The target is the ribonuclease P protein component.

Target sequence: MNKYVALKKNEEFEACIRRGRFAAQEKVVVYSLKNGLTVSRFGISMSAKLGKATARNRFKRVVRAWILENIDKIKQGFDIVVIARRIKDDKIKAREIHLKDFKEDLERAFKRLRLLKEE

Starting nanobody, numbered sequentially rather than by an antibody scheme: EVQLVESGGGLVQPGGSLRLSCAASGFTFSDYHMYWVRQAPGKGLEWVSEITLVLNYTKYADSVEGRFTISRDNAKNTLYLQMNSLRPEDTAVYYCAKTNSGRSLSSGATLSRGQGTLVTVSS

Folding the sequences together gives this model.
């Protein structure tokens, strides 16, 4: 069973965004970059302009939960970064963030980037 | 159809400032990383600056770092380049550009660019 490994360094996060392939969806953008390792590493972020700390932490937990549910289907050897997108002018509240709100966007983005194992 | 229309170029003295604008249409502007590139007389294209579609990460060529500032306004579908402390070597046609795919320029994607706006820095 595959493990969830976090991207820790800002330079690695930025490199994935600047040099990676990406799939922009309504509510998220997903970036991927081959890392030359035997594992995939995950970064998750929401801008402070989009939500307060509670909303940003809730977003991270929701996306991480989706990744963990699908961890064995996700290809290894990639740095993968998930970024929340602005969907309205006002900041989003933590109570408005649920897995169901992002699930389809995440699935479409991972499929477009060919990050899911076949079968 | 993709259109990128640059404006704001002109003649300026060394040390002066200009602000370039790029009006974008025919694509979802907010879905793309955006770039400024330039071509000096008799030279090839030179990458000047980039701004990402999320988090607005920016990067600059060494020759313009600290003098130029890239920005974007997704609500107005507009990319900007604020150019300060201009030098004669900044003389070039400046192009607004985007990649043609869900890839960044550094991953080998091809660019779409406008017709450009001329900046001349001369006494």
């Amino acid at each position: 069973m595959n493990k969830y490994v976090a991207l820790k360094k800002n330079e690695e996060f930025e490199a994935c965004i600047r040099r990676g392939r990406f799939a922009a969806q309504e509510k998220v953008v997903v970036y991927s970059l081959k890392n030359g390792l035997t594992v995939s590493r995950f970064g998750i972020s929401m801008s402070a302009k989009l939500g307060k700390a509670t909303a940003r932490n809730r977003f991270k937990r929701v996306v991480r939960a989706w990744i963990l549910e699908n961890i064995d289907k996700i290809k290894q050897g990639f740095d993968i970064v998930v970024i929340a997108r602005r969907i309205k002018d006002d900041k989003i509240k933590a109570r408005e963030i649920h897995l169901k709100d992002f699930k389809e966007d995440l699935e479409r983005a991972f499929k477009r980037l060919r990050l899911l194992k076949e079968e | 159809e993709v259109q990128l229309v640059e404006s704001g170029g002109g003649l300026v003295q060394p040390g002066g400032s200009l602000r370039l604008s790029c009006a974008a249409s025919g694509f979802t502007f907010s879905d793309y990383h955006m770039y400024w590139v330039r071509q000096a007389p008799g030279k090839g294209l030179e990458w000047v600056s980039e701004i990402t579609l999320v988090l607005n990460y920016t990067k600059y060529a060494d020759s313009v770092e600290g003098r130029f500032t890239i920005s974007r306004d997704n609500a107005k579908n507009t990319l900007y380049l604020q150019m300060n402390s201009l030098r004669p070597e900044d003389t070039a046609v400046y192009y607004c550009a985007k990649t043609n795919s869900g890839r960044s320029l550094s991953s080998g994607a091809t660019l779409s660019r406008g017709q450009g706006t001329l900046v001349t820095v001369s006494s």

All structures and binding effects here are computed, not measured, and may be mistaken.

## T52I and S104E

Problem: The starting design is our reference. What happens with T to I at position 52 in CDR2, together with S to E at position 104 in CDR3?

Solution: The pair is predicted to be strongly deleterious. Binder T52 rests against target I17, while binder S104 grazes target R18, R19, G20 and F22. The variant cannot be placed reliably on the target. Either larger side chain might crowd the interface, but we cannot separate their effects.

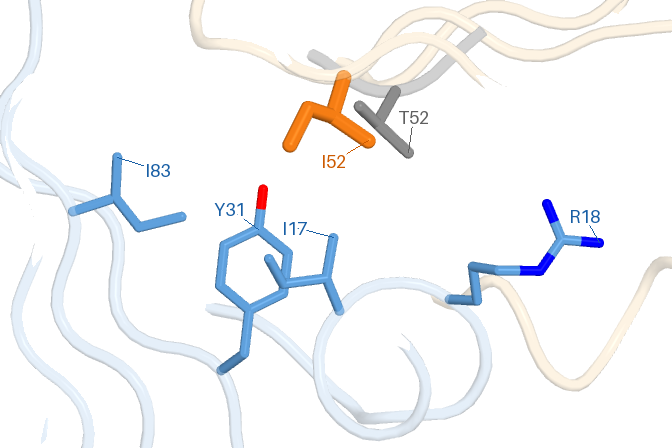
T52I near target I17, R18, Y31 and I83, with the old side chain gray, the new one orange and target residues blue. Each close-up shows one of several predicted models, with close polar atoms joined by dashes; the text counts only contacts that most of the models share.

## R103L and S106G

Problem: What do you expect from R to L at position 103 and S to G at position 106, both in CDR3?

Solution: These edits are predicted to be neutral. Leucine lies against target R21 as the arginine did, without the like charge, while glycine gives up a faint contact with target R18 and R19. Removing the apparent repulsion is not enough in this pairing, and the reference stands.

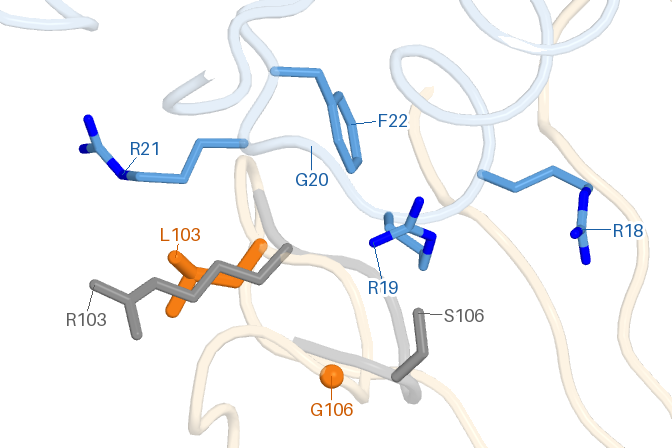
R103L and S106G beside target R18 through F22.

## S104Y

Problem: How does S to Y at position 104 fare as a single CDR3 edit?

Solution: It is predicted to be highly deleterious. The serine only brushes target R18, R19, G20 and F22, yet with tyrosine no dependable complex emerges. Light contact need not mean free space: there is probably too little room for a ring.

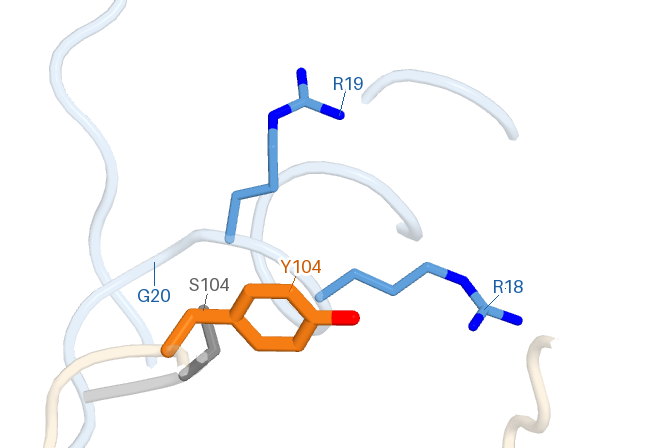
S104Y with target R18, R19 and G20.

## H33W

Problem: Turning to CDR1, what follows from H to W at position 33?

Solution: Tryptophan is predicted to be strongly deleterious. Binder H33 sits against target F22 and hydrogen-bonds to target Y31. The variant has no trustworthy bound structure, but a larger ring plausibly cannot preserve that geometry.

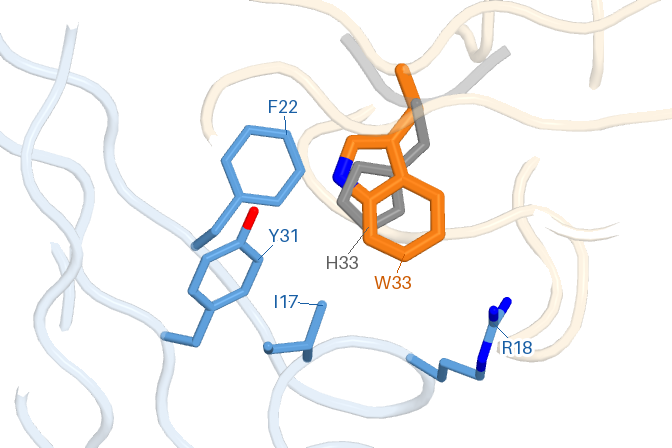
H33W among target I17, R18, F22 and Y31.

## D31V

Problem: What is the effect of D to V at position 31, also in CDR1?

Solution: The effect is predicted to be severely deleterious. Binder D31 touches target A24 and forms a salt bridge with target R85. With valine, the binder's placement becomes uncertain, perhaps because a hydrocarbon side chain offers the arginine no charged partner.

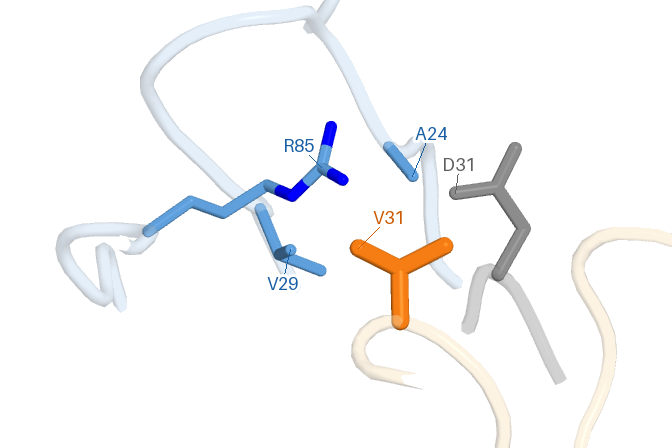
D31V near target A24, V29 and R85.

## D31Q

Problem: And what about D to Q at position 31?

Solution: This too is predicted to be strongly deleterious, with no convincing complex. Glutamine can form hydrogen bonds, but it is longer than aspartate and uncharged. Polarity alone seems a poor substitute for the salt bridge to target R85.

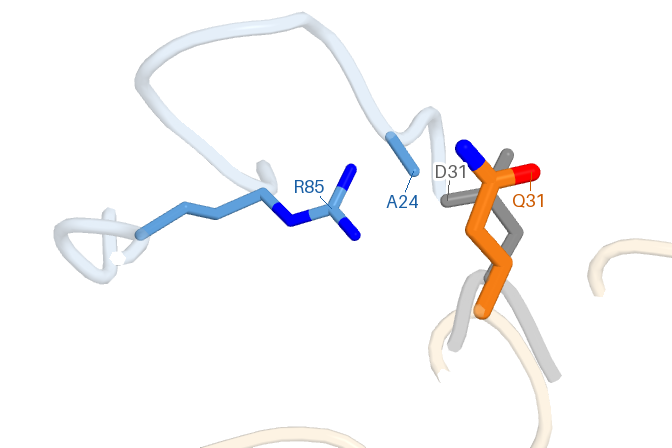
D31Q beside target A24 and R85.

## H33D

Problem: How does CDR1 respond to H to D at position 33?

Solution: The variant is predicted to be highly deleterious. It yields no reliable binding arrangement to inspect. Aspartate could in principle accept a hydrogen bond from target Y31, but it lacks a ring to lay against target F22, and partly burying a charge may be costly.

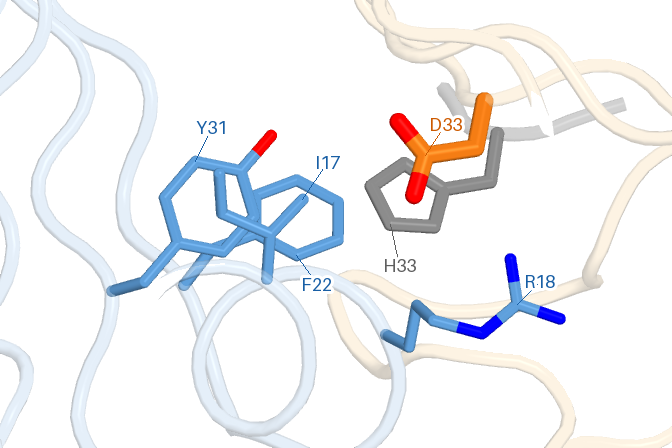
H33D with target I17, R18, F22 and Y31.

## L53W

Problem: In CDR2, what comes of L to W at position 53?

Solution: This edit is predicted to be severely deleterious. Binder L53 nestles against target F22 and V29, whereas the variant finds no well-defined position. Both side chains are hydrophobic, so size or shape is the likely difficulty.

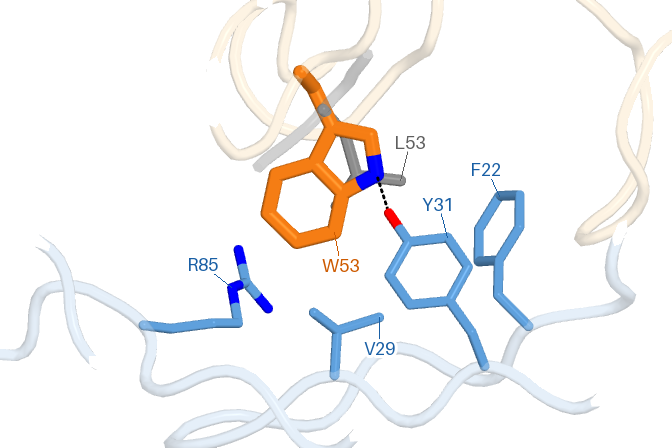
L53W near target F22, V29, Y31 and R85.

## R103Y and S106G

Problem: What if CDR3 combines R to Y at position 103 with S to G at position 106?

Solution: The combination is predicted to be beneficial, and both edits enter the reference. Binder Y103 lies against target R21 without the former like charge, and G106 skims target R18 and R19 as serine did. Elsewhere, binder H33 gains packing against target I17 and Y31, and binder S104 gains a hydrogen bond to the target R19 backbone.

The neutral leucine variant also carried G106, so that comparison favors tyrosine, perhaps because an aromatic face suits arginine's flat, positive group. Whether glycine contributes is unknown.

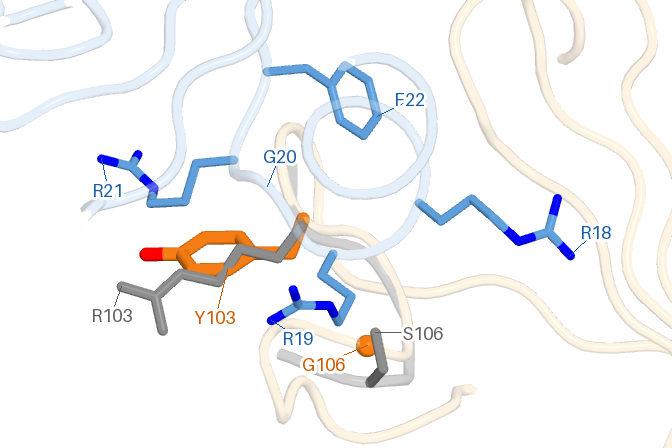
R103Y and S106G alongside target R18 through F22.

## D31Y

Problem: On this new reference, what does D to Y at position 31 do in CDR1?

Solution: It is predicted to be strongly deleterious. The tyrosine touches target A24 and R85, and binder S30 adds a hydrogen bond to that arginine, but the salt bridge is gone. Together with valine and glutamine, this suggests that the charge matters more than added contact.

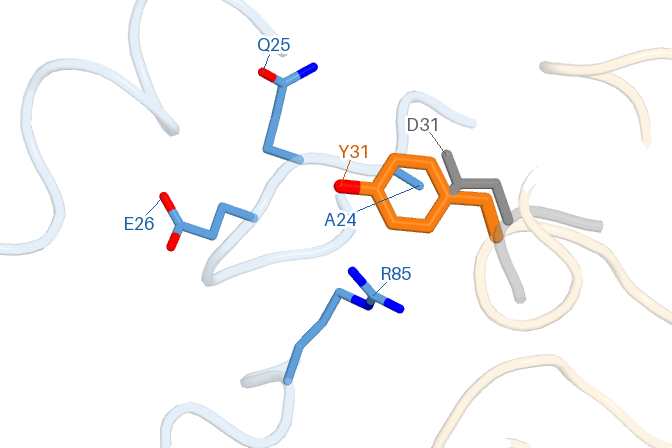
D31Y with target A24, Q25, E26 and R85.

## S107Y

Problem: Further along CDR3, how would you judge S to Y at position 107?

Solution: Tyrosine is predicted to be neutral and is not kept. It trades serine's glancing contact with target R19 and G20 for packing against target R21. Binder Y103 already engages that arginine, so another ring may have little to add.

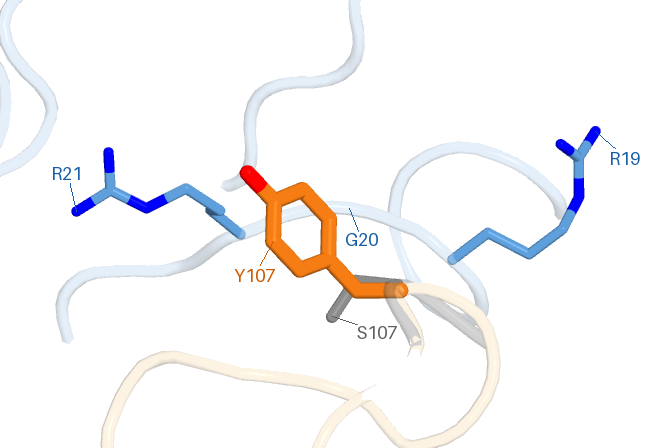
S107Y near target R19, G20 and R21.

## S107R

Problem: What changes with S to R at position 107 instead?

Solution: Again the edit is predicted to be neutral, leaving the reference in place. The arginine makes no lasting contact with the target, which may explain why its charge is tolerated. Binder S104 loses its hydrogen bond to the target R19 backbone, at no evident cost.

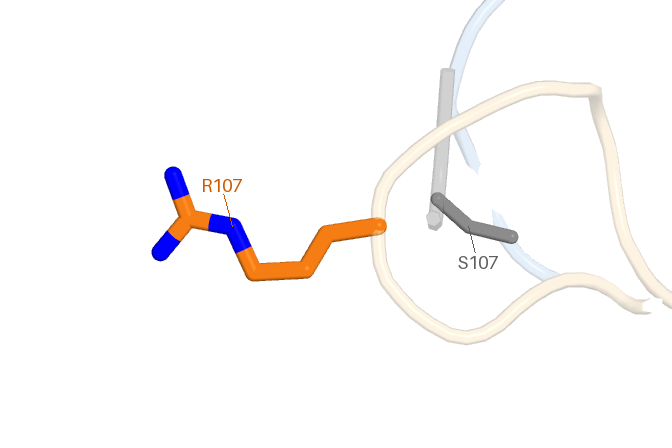
S107R, with the old binder laid onto the new pose and no target residue near enough to draw.

## S30G

Problem: Back in CDR1, where does S to G at position 30 lead?

Solution: Glycine is predicted to be neutral, so serine stays. Both hydrogen-bond to target R85 through the binder's backbone, which presumably makes the side chain dispensable.

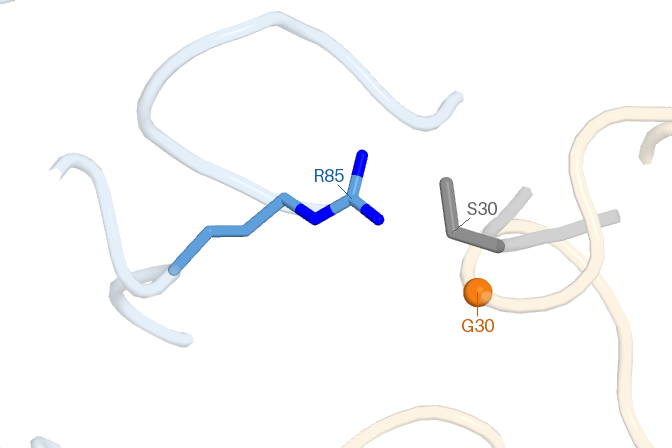
S30G beside target R85.

## H33V and E50Q

Problem: What results from H to V at position 33 in CDR1, plus E to Q at position 50 in CDR2?

Solution: Together they are predicted to be highly deleterious. In the reference, binder H33 contacts target I17, F22 and Y31, hydrogen-bonding to the last, and binder E50 forms a salt bridge with target R18. The variant gives no credible complex. Valine's side chain cannot make that hydrogen bond, nor glutamine that salt bridge, but neither edit can be blamed individually.

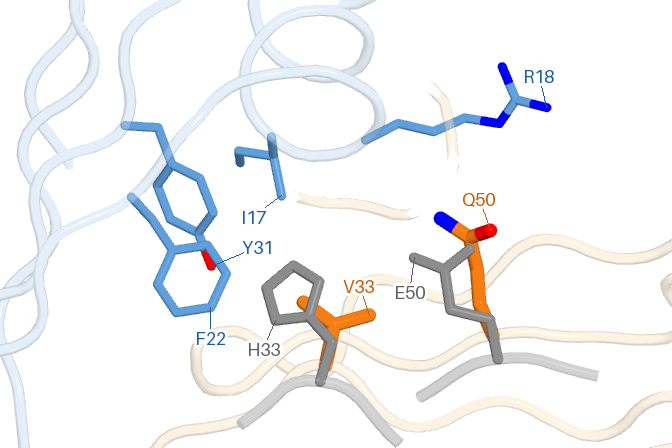
H33V and E50Q among target I17, R18, F22 and Y31.

## S104T

Problem: What is your guess for S to T at position 104 in CDR3?

Solution: Threonine is predicted to be beneficial and joins the reference. It retains serine's hydrogen bonds to the backbone of target R18, R19 and G20, while extending the packing from target R19 to R18 and F22. Target R21 also gains a hydrogen bond from the binder's G102 backbone and contact with binder S107. The added methyl group seems to fill a small space that could not hold tyrosine, without displacing the hydroxyl.

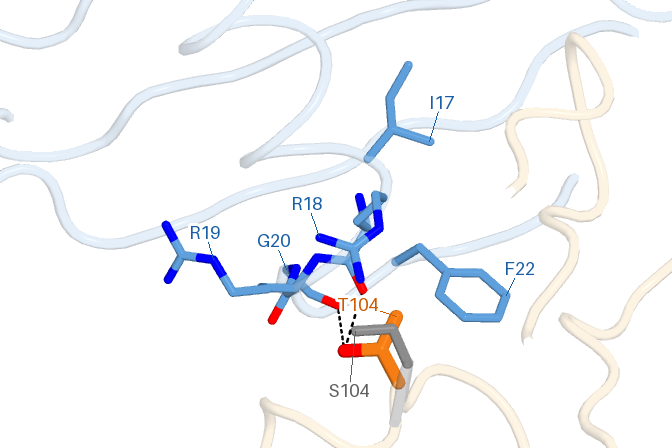
S104T with target I17, R18, R19, G20 and F22.

## K59Y

Problem: How does K to Y at position 59 in CDR2 compare with the reference?

Solution: This edit is predicted to be beneficial and is carried forward. The lysine lay against target R18, bringing positive charges together. Tyrosine keeps that contact and also touches and hydrogen-bonds to target E14 on the same helix, while binder L55 gains contact with target F13. Relief of repulsion and the new interactions may both contribute.

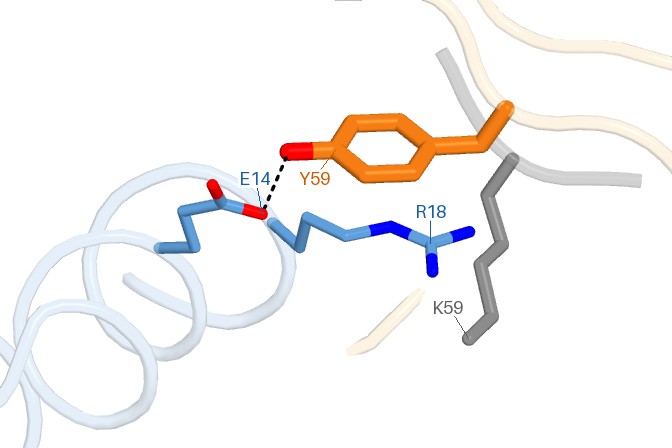
K59Y beside target E14 and R18.

## G102V

Problem: What should we expect from G to V at position 102 in CDR3?

Solution: Valine is predicted to be strongly deleterious. The backbone-to-backbone hydrogen bond with target F22 survives, but the bond to target R21 disappears. Although binder T104 gains a backbone bond with target G20, target E14 loses its packing with binder Y57 and its hydrogen bond with binder Y59. A branched side chain may strain the loop and shift the binder enough to disturb CDR2.

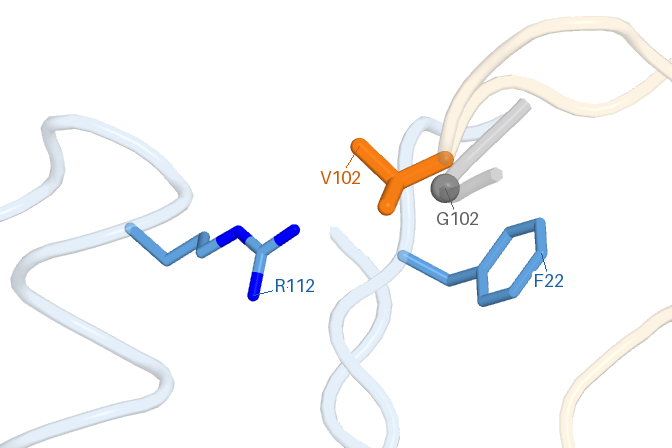
G102V near target F22 and R112.

## Y103W

Problem: What does Y to W at position 103 in CDR3 bring?

Solution: The exchange is predicted to be neutral, and tyrosine remains. Either ring rests against target R21, though with tryptophan binder T104 loses its hydrogen bond to the target R19 backbone. An aromatic face appears sufficient, with no reward for enlarging it.

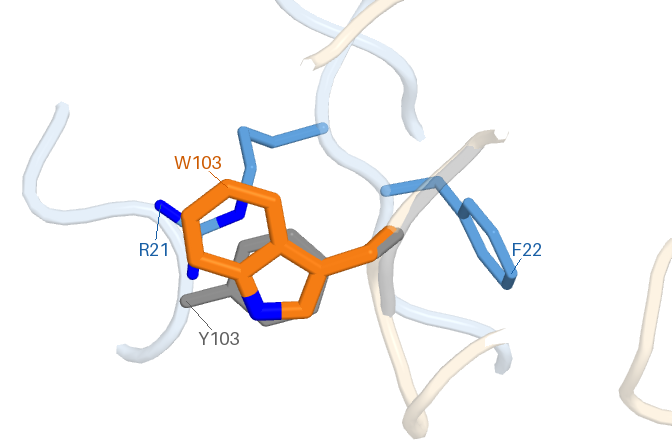
Y103W with target R21 and F22.

## What this target wants

The best design carries K59Y, R103Y, S104T and S106G. It is predicted to be a large improvement on the start, and its interface is modelled with confidence.

Final sequence: EVQLVESGGGLVQPGGSLRLSCAASGFTFSDYHMYWVRQAPGKGLEWVSEITLVLNYTYYADSVEGRFTISRDNAKNTLYLQMNSLRPEDTAVYYCAKTNSGYTLGSGATLSRGQGTLVTVSS

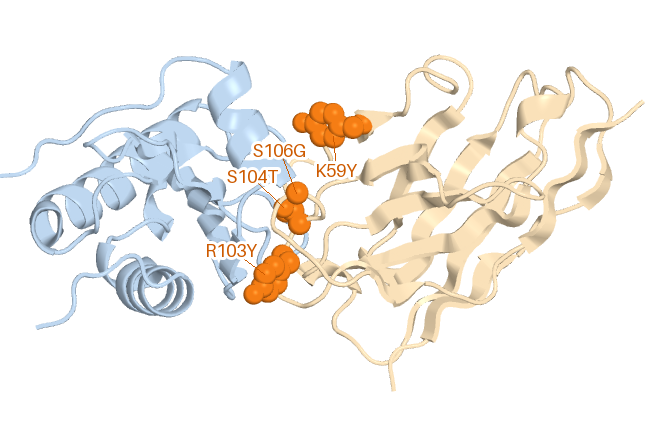
The whole final complex, with the target pale blue, the binder pale orange and side chains that differ from the start as orange spheres.

The predictions favor a binder that meets this arginine-rich surface with acids and aromatic rings. Binder D31 pairs with target R85, and binder E50 with target R18, although E50 is never edited alone. Tyrosine at binder position 59 suits target E14 and R18, and an aromatic ring at 103 suits target R21.

Around the target's hydrophobic residues, the predictions favor a close fit: histidine at binder position 33 for both packing and hydrogen bonding, and leucine at 53. Binder T52, V54, L55 and Y57 complete that surface, though their individual preferences are untested. In CDR3, glycine at 102 and threonine at 104 support hydrogen bonds to the target's backbone, while positions 30 and 107 tolerate the edits tried.

The same predictions argue against removing the charge at binder position 31, replacing H33, putting large rings at 53 or 104, adding a branched side chain at 102, or holding positive charges against the target's arginines.